Changing a minibinder against an acyl carrier protein

The target is an acyl carrier protein from Thermomonosporaceae.

Target sequence: MAHQPDVLAEVTGMLGEVIGHDLLPVLRVGRDTTFAGDLALESIEFVALADRVRRRYGDLVDLPGFFAGMDLDRLAALTVGDLVDHVERRLAAAHA

Starting binder sequence: MRRRRSTREVAEELHELAERLFEEAEEEEGEELSEETLERIFREVDEEARRLAGPAEARFLLFLVFEPSDEGAEFLRRRLERRRR

In silico complex, binder last:
Amino acid sequence: MAHQPDVLAEVTGMLGEVIGHDLLPVLRVGRDTTFAGDLALESIEFVALADRVRRRYGDLVDLPGFFAGMDLDRLAALTVGDLVDHVERRLAAAHA
Amino acid sequence: MRRRRSTREVAEELHELAERLFEEAEEEEGEELSEETLERIFREVDEEARRLAGPAEARFLLFLVFEPSDEGAEFLRRRLERRRR
Repeated sequence: MAHQPDVLAEVTGMLGEVIGHDLLPVLRVGRDTTFAGDLALESIEFVALADRVRRRYGDLVDLPGFFAGMDLDRLAALTVGDLVDHVERRLAAAHA
Repeated sequence: MRRRRSTREVAEELHELAERLFEEAEEEEGEELSEETLERIFREVDEEARRLAGPAEARFLLFLVFEPSDEGAEFLRRRLERRRR
């Protein structure tokens, strides 16, 4: 029985679907990769990524609460790892 | 210590803007909005988000505004398919 999905791998795959899989090796996406700086996602691209994350993991991940609970400076610096950690925490809480 | 408006406050203002734009468009075009109109609405909200908070923050704010709307989410999925060609 699988413990948990590999959230980083899944989110990275979703990113590839949004921006094109050919770009992933060039960008070298990792946990420290920032959405605004390193990926330079357009607003429409980020919204599409976040929608895919919500659809994959369900309402329990509560992305609206996650983003709305951060002040704007924190959002500007958000990393792929921050998103992955949040999803992992929500999935872990669902098993408790 | 807070230097600017909260994320929730800005998202609420943007949501109100989006609602007005959708309502006005539906009054003129009916419930079946053209892709051009939907792109204009998204762009107008994105421009206001950049003005209120900044370009880095705008993407997260647009998620807070458009994610709750089935129309917004469907539009974004279709637009991304076209950009990939």

All structures and binding effects described here are computed predictions, not laboratory measurements.

Trial 1. L64W is predicted to diminish binding relative to the starting design, which serves as the template, the best design so far. Leu64, in the binder's helix 3, rests against the target's Pro64, Phe67 and Ala68. With tryptophan there, the binder has no reliable placement on the target, perhaps because the double ring is too bulky for this site. Leucine stays.

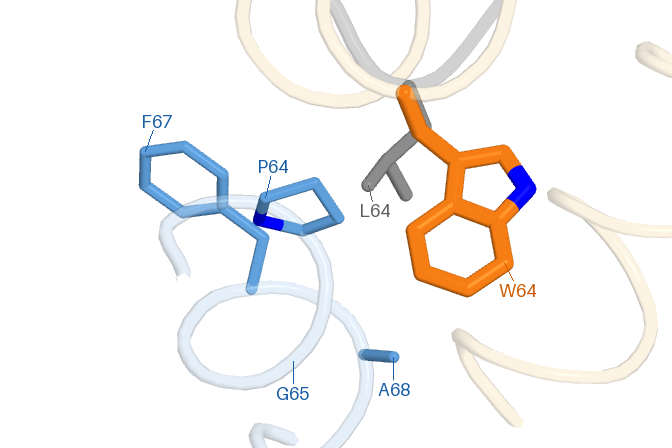
L64W near target Pro64, Phe67 and Ala68, with the old side chain gray, the new one orange and target residues blue. Only one of the repeated predictions is pictured each time, with dashes for its possible hydrogen bonds; the text goes by what most predictions agree on, which may be fewer bonds.

Trial 2. R8L, in helix 1, leaves predicted binding about the same. Arginine and leucine both lean on the target's Ala68, which suggests that a stretch of hydrocarbon is enough for this contact and the positive charge adds little. The template keeps Arg8.

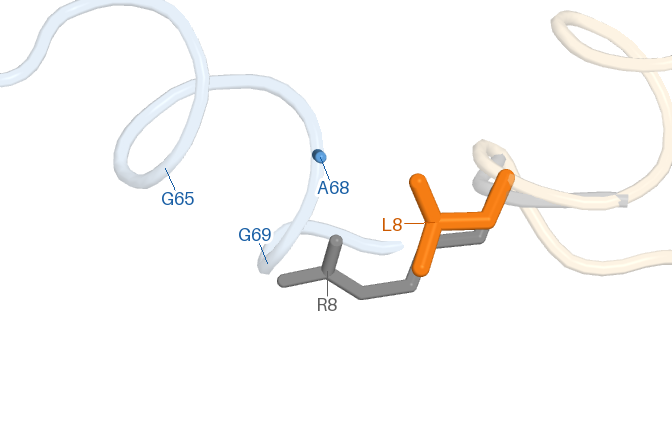
R8L beside target Gly65, Ala68 and Gly69.

Trial 3. E57Q, in helix 3, is predicted to boost binding. Glu57 lies against the target's Leu72 and Ala76, but also close to the like-charged Asp73. Glutamine keeps the nonpolar contacts and forms a hydrogen bond to the Leu72 backbone. A neutral amide of similar size probably helps by removing repulsion and supplying a hydrogen bond donor. Although binder Arg77 loses its salt bridge to target Asp51, this design becomes the template.

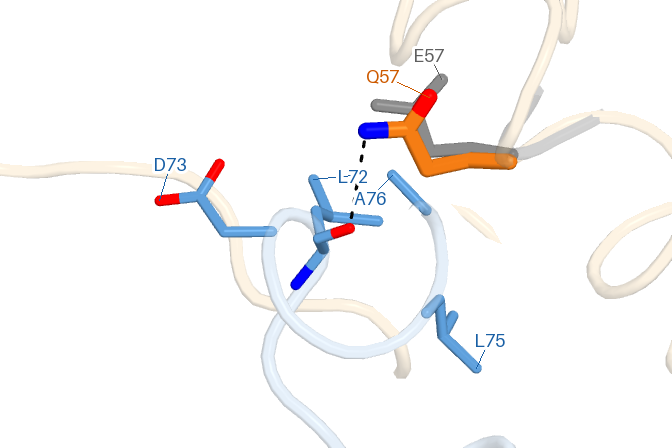
E57Q with target Leu72, Asp73 and Ala76.

Trial 4. The helix 1 change T7V is predicted to diminish binding. Thr7 touches the target's Ala68 and Leu75 and hydrogen bonds to the backbone of Met70. Valine adds contact with Asp71 and Leu72, but has a methyl in place of the hydroxyl and loses that bond. Binder Arg8 also leaves Ala68. The extra packing apparently cannot make up for these losses, and threonine is retained.

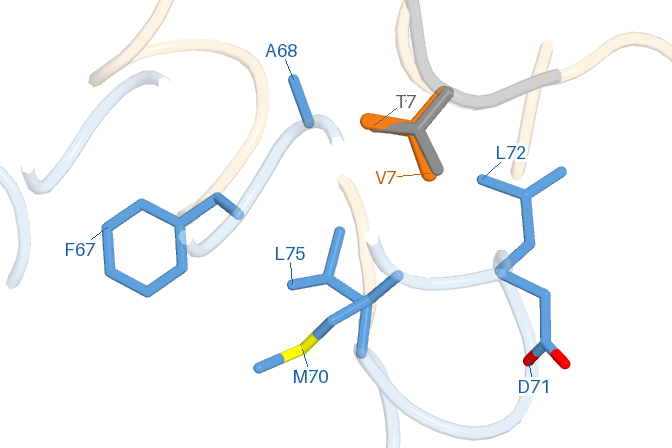
T7V among target Ala68, Met70, Asp71, Leu72 and Leu75.

Trial 5. Together, F42I, Q57W and L62I are predicted to diminish binding greatly. In the template, Phe42 of helix 2 meets the target's Ser43 and Ile44, Gln57 bonds to target Leu72, and Leu62 of helix 3 only grazes target Ser43 and Val47. The variant yields no dependable complex, so the loss cannot be assigned to any one change. None is kept.

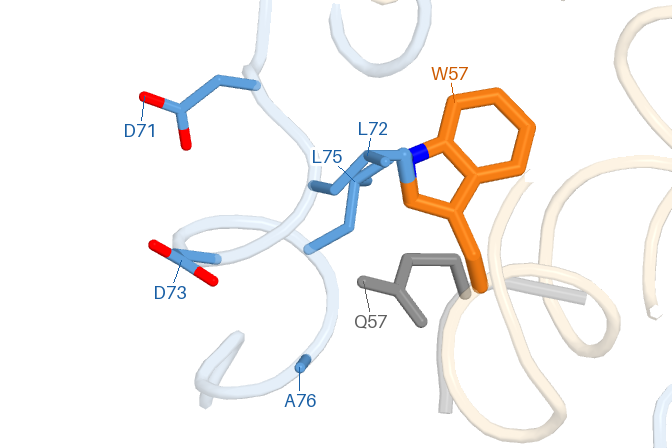
Q57W near target Leu72, Asp73 and Ala76.

Trial 6. Predicted binding diminishes with A56L, in helix 3. Ala56 touches the target's Ala76, and leucine extends to Ala36 as well. Contacts shift along the helix: binder Leu62 and Phe63 gain target Ser43 and Phe46, respectively, while binder Arg59 loses Phe46. The larger side chain may alter how the helix sits. Alanine remains.

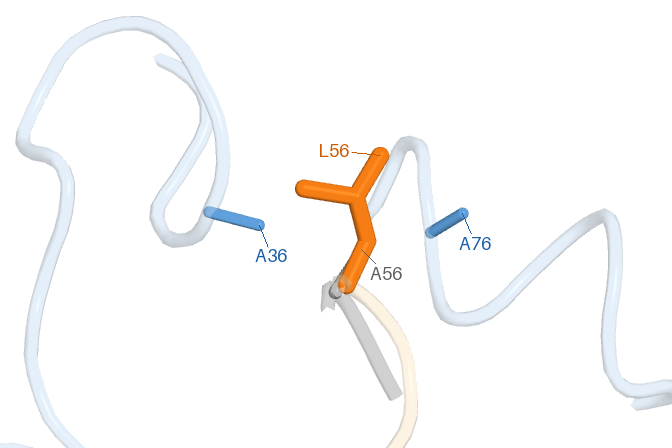
A56L with target Ala36 and Ala76.

Trial 7. Combining Q57L, L62H and F63V, all in helix 3, is predicted to diminish binding sharply. Phe63 spans a nonpolar patch formed by the target's Val47, Ala50, Leu63, Pro64 and Phe67. Valine would probably cover less of it, and Leu57 cannot make glutamine's side-chain hydrogen bond. The variant's position is uncertain, however, and the effects cannot be separated. The template stands.

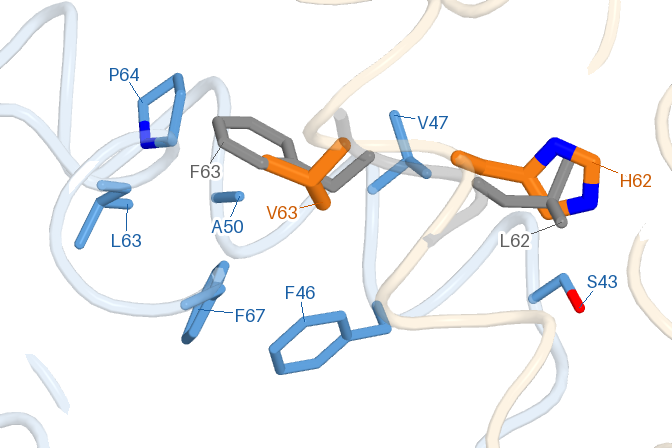
F63V and L62H with target Ser43, Phe46, Val47 and Phe67.

Trial 8. R4S, in the binder's N-terminal loop, makes little difference to predicted binding. Arg4 forms a salt bridge with the target's Asp73, whereas serine makes no lasting contact. A charge pair on a loop often contributes little, since water competes for both partners, and that may be the case here. The change is not adopted.

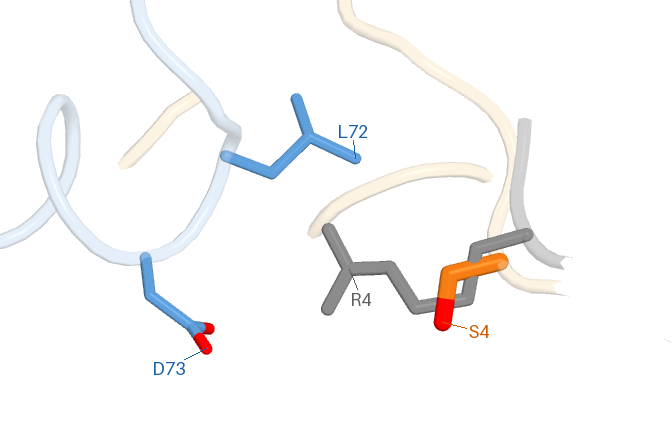
R4S near target Leu72 and Asp73.

Trial 9. T7W is predicted to diminish binding severely. The small threonine sits against the target's Ala68 and Leu75 while bonding to the Met70 backbone. Tryptophan lacks the hydroxyl and probably needs more room than is available, though the modelled complex is too uncertain to show its contacts. Thr7 stays.

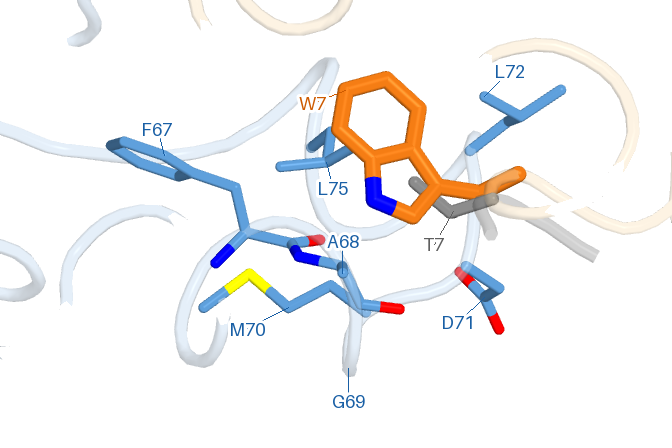
T7W beside target Ala68, Met70, Leu72 and Leu75.

Trial 10. R59N, in helix 3, is predicted to boost binding greatly. Arg59 lies along the target's Ala36, Ser43 and Phe46 and hydrogen bonds to the Leu41 backbone. Asparagine keeps that bond while nestling against Leu41, Glu42 and Phe46. Elsewhere, binder Leu61 gains target Leu72 and binder Phe63 gains Ser43 and Phe46, while binder Phe42 leaves Ser43 and Ile44. Making the same bond with a shorter side chain may let helix 3 settle more snugly. The new template carries E57Q and R59N.

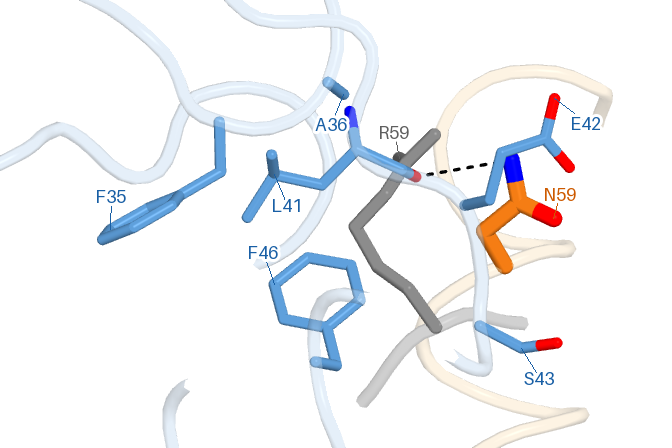
R59N among target Ala36, Leu41, Glu42, Ser43 and Phe46.

Trial 11. In helix 4, L76F is predicted to diminish binding. Leu76 contacts the target's Ser43 and Ile44, and phenylalanine shifts to Ile44 and Val47. Binder Leu61 loses target Leu72, and binder Arg84 loses a salt bridge to target Glu45. The larger ring seems to nudge the binder out of its earlier fit, and leucine is kept.

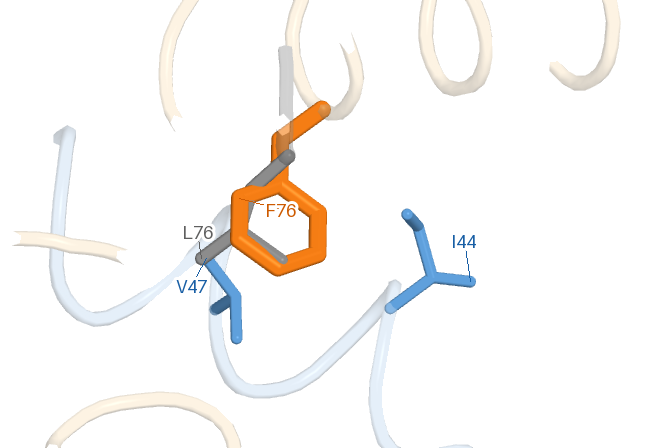
L76F near target Ile44 and Val47, with the old binder laid onto the new pose.

Trial 12. T7V, now made in the template containing Asn59, is predicted to diminish binding. Valine touches more of the target than threonine does, adding Asp71 and Leu75, and its main chain bonds to that of Met70. Yet the side-chain hydrogen bond is gone, as are the links from binder Leu61 and Arg84 to target Leu72 and Glu45. Alongside trial 4, this suggests that the hydroxyl matters more than added packing. The template is unchanged.

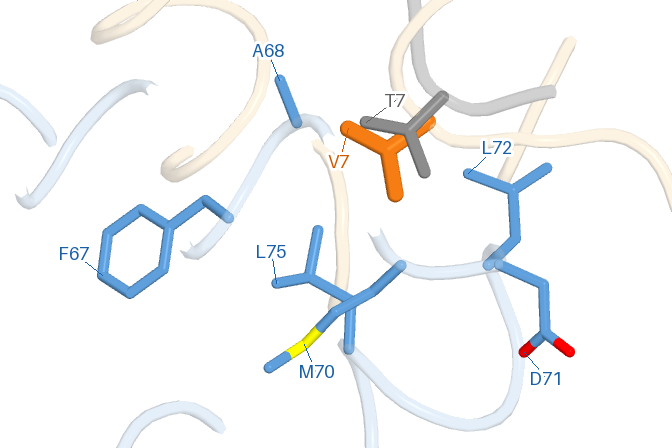
T7V with target Ala68, Met70, Asp71, Leu72 and Leu75.

Trial 13. With L80P, predicted binding diminishes steeply. Leu80, in helix 4, touches the target's Ile44, while proline makes no stable contact. Farther away, binder Asn59 loses its packing against target Leu41 and Glu42. Proline lacks the backbone NH that a helix needs, so distortion of helix 4 may matter more than the missing leucine contact. The change is discarded.

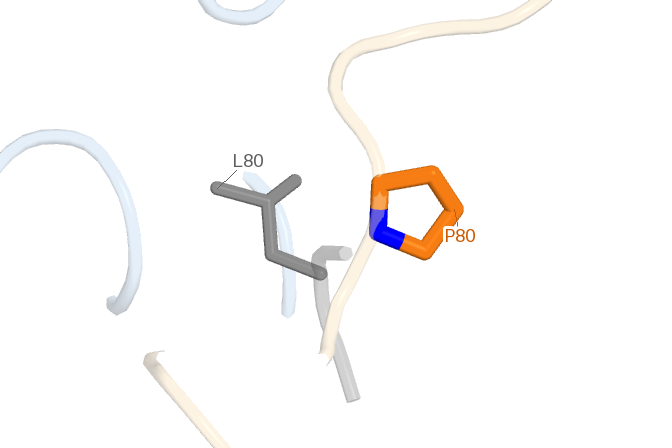
L80P with the old binder laid onto the new pose and no target residue near enough to draw.

Trial 14. L62A is predicted to diminish binding. Both leucine and alanine only brush the target's Ser43, so the local contacts do not explain the result, although binder Arg84 does lose its salt bridge to target Glu45. Leucine may help support the binder's own fold, and it stays in the template.

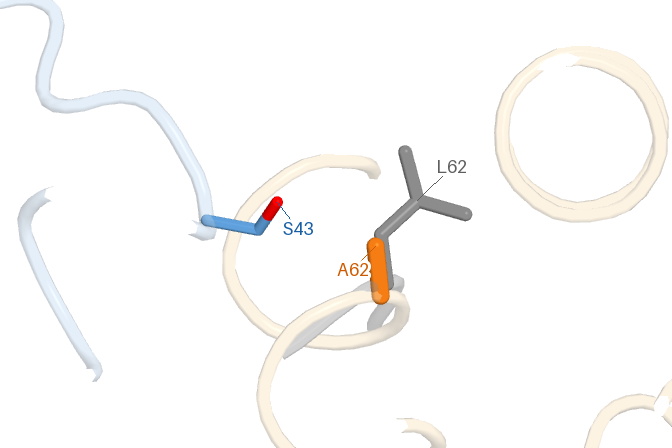
L62A beside target Ser43.

Trial 15. The change T7R is predicted to diminish binding greatly. Thr7 fits against the target's Ala68 and Leu72 and bonds to the Met70 backbone, whereas the arginine variant cannot be placed reliably. Arginine can donate hydrogen bonds too, so polarity alone seems insufficient, and the donor probably has to be short. Threonine remains.

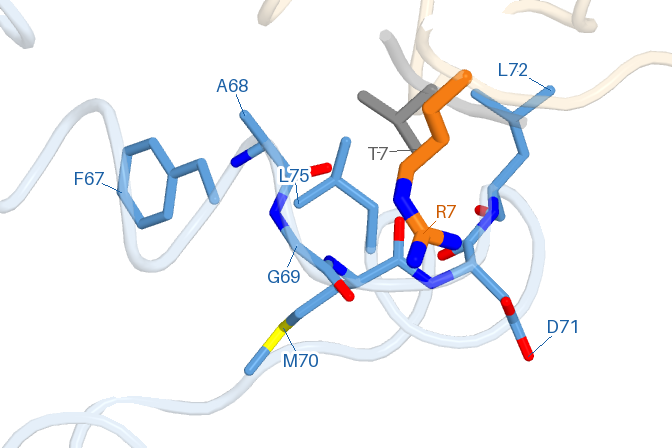
T7R near target Ala68, Met70 and Leu72, with the variant laid onto the earlier design's pose.

Trial 16. Q57I, F60V and L80V together are predicted to diminish binding sharply. Phe60, in helix 3, sits among the target's Phe35, Phe46, Phe67, Leu75 and Leu78, and valine no longer reaches Phe35 or Leu78. Ile57 gains nonpolar contacts but lacks the bond to target Leu72, and Val80 loses target Ile44. An underfilled hydrophobic pocket is a plausible cause, though this trial does not isolate it. All three changes are dropped.

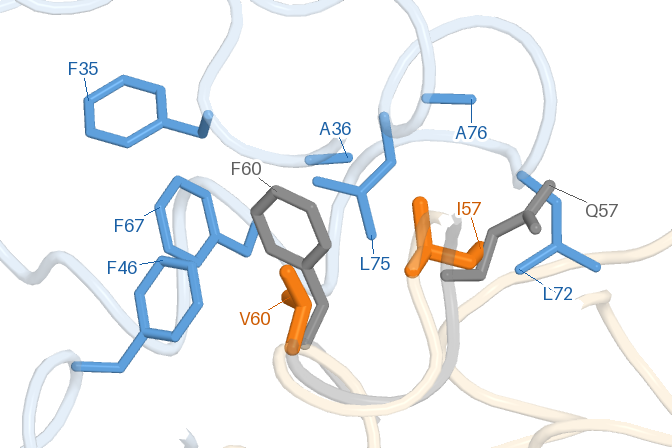
F60V and Q57I with target Phe35, Phe46, Phe67, Leu72 and Leu75.

Trial 17. Predicted binding is essentially unchanged by R4E. Reversing the charge removes the salt bridge to the target's Asp73, and glutamate finds no steady partner. As in trial 8, the bridge appears dispensable, perhaps because the loop can turn toward water. The template retains Arg4.

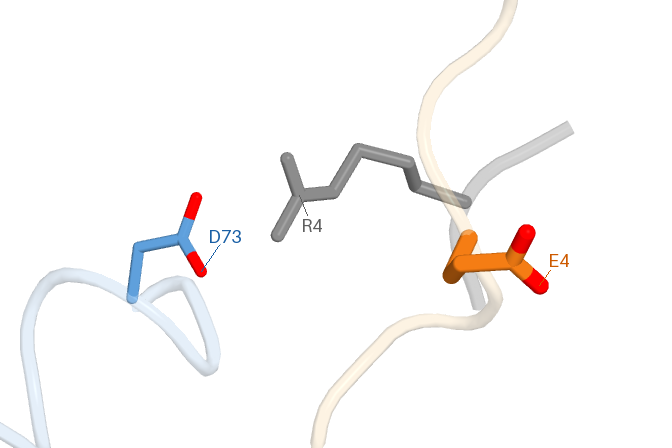
R4E near target Asp73.

Trial 18. L76D is predicted to diminish binding severely. Leucine lies against the target's Ser43 and Ile44, but aspartate holds on to neither, probably because burying a charge beside isoleucine is costly. Binder Phe42 moves onto these residues and binder Asp46 bonds to Ser43, while Asn59 and Leu61 lose packing, which suggests that the whole binder shifts. Leu76 is kept.

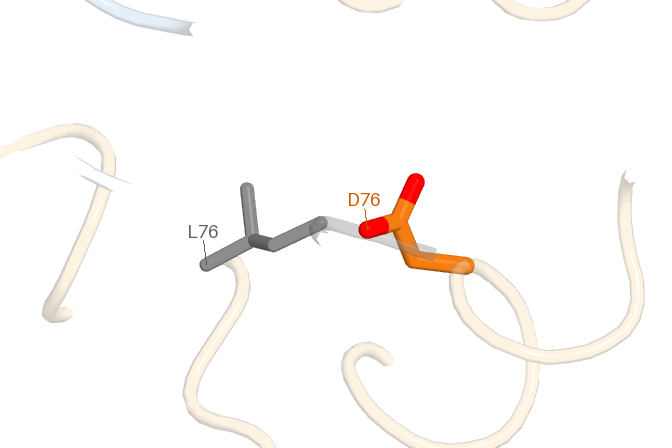
L76D with the old binder laid onto the new pose and no target residue within drawing range.

Trial 19. The combination of R4M, L64I and L80G is predicted to boost binding. Met4 gives up the salt bridge to the target's Asp73, Ile64 keeps target Ala68 and trades Pro64 for Phe67, and Gly80 only skims target Ile44. Binder Phe63 gains target Leu63, although binder Glu67 comes near the like-charged Asp51. Better seating of helix 3 could explain the gain, but no single change can take the credit. This design becomes the template.

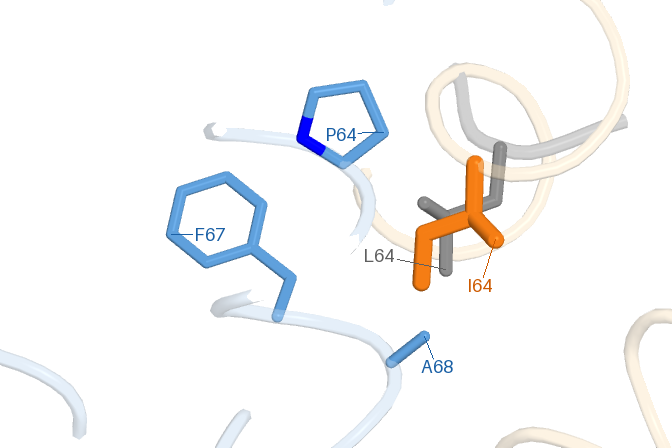
L64I with target Pro64, Phe67 and Ala68.

The best design overall comes from trial 19 and carries R4M, E57Q, R59N, L64I and L80G. It is predicted to bind far better than the starting design, and its interface is modelled with confidence.

Final binder sequence: MRRMRSTREVAEELHELAERLFEEAEEEEGEELSEETLERIFREVDEEARRLAGPAQANFLLFIVFEPSDEGAEFLRRRGERRRR

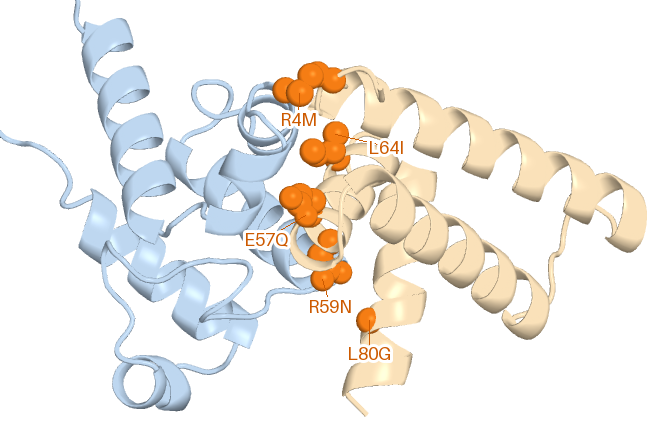
The whole final complex, with the target pale blue, the binder pale orange and side chains that differ from the start as orange spheres.

Against this target, the predictions favor a helix with a closely fitted hydrophobic face. Binder Phe60 fills the pocket lined by the target's Phe35, Phe46, Phe67, Leu75 and Leu78, and binder Phe63 covers the adjoining patch around Val47 and Ala50. Both rings look important, though each is replaced only alongside other changes. Nearby, binder position 64 suits leucine or isoleucine, and position 56 does better with alanine than leucine. Leucine is favored at 76, facing the target's Ser43 and Val47, and at 62 despite its slight contact.

Around this core, the predictions favor neutral polar side chains on the binder: Thr7 and Gln57 bonding to the target backbone at Met70 and Leu72, and the compact Asn59 beside target Glu42. Binder positions 4 and 8 are tolerant, and position 80 can do without a large side chain, at least in the final combination. The predictions argue against tryptophan at 7 or 64, valine or arginine at 7, negative charge at 57 or 76, phenylalanine at 76 and proline at 80. Throughout, a side chain's fit is a better guide to predicted binding than how much of the target it touches.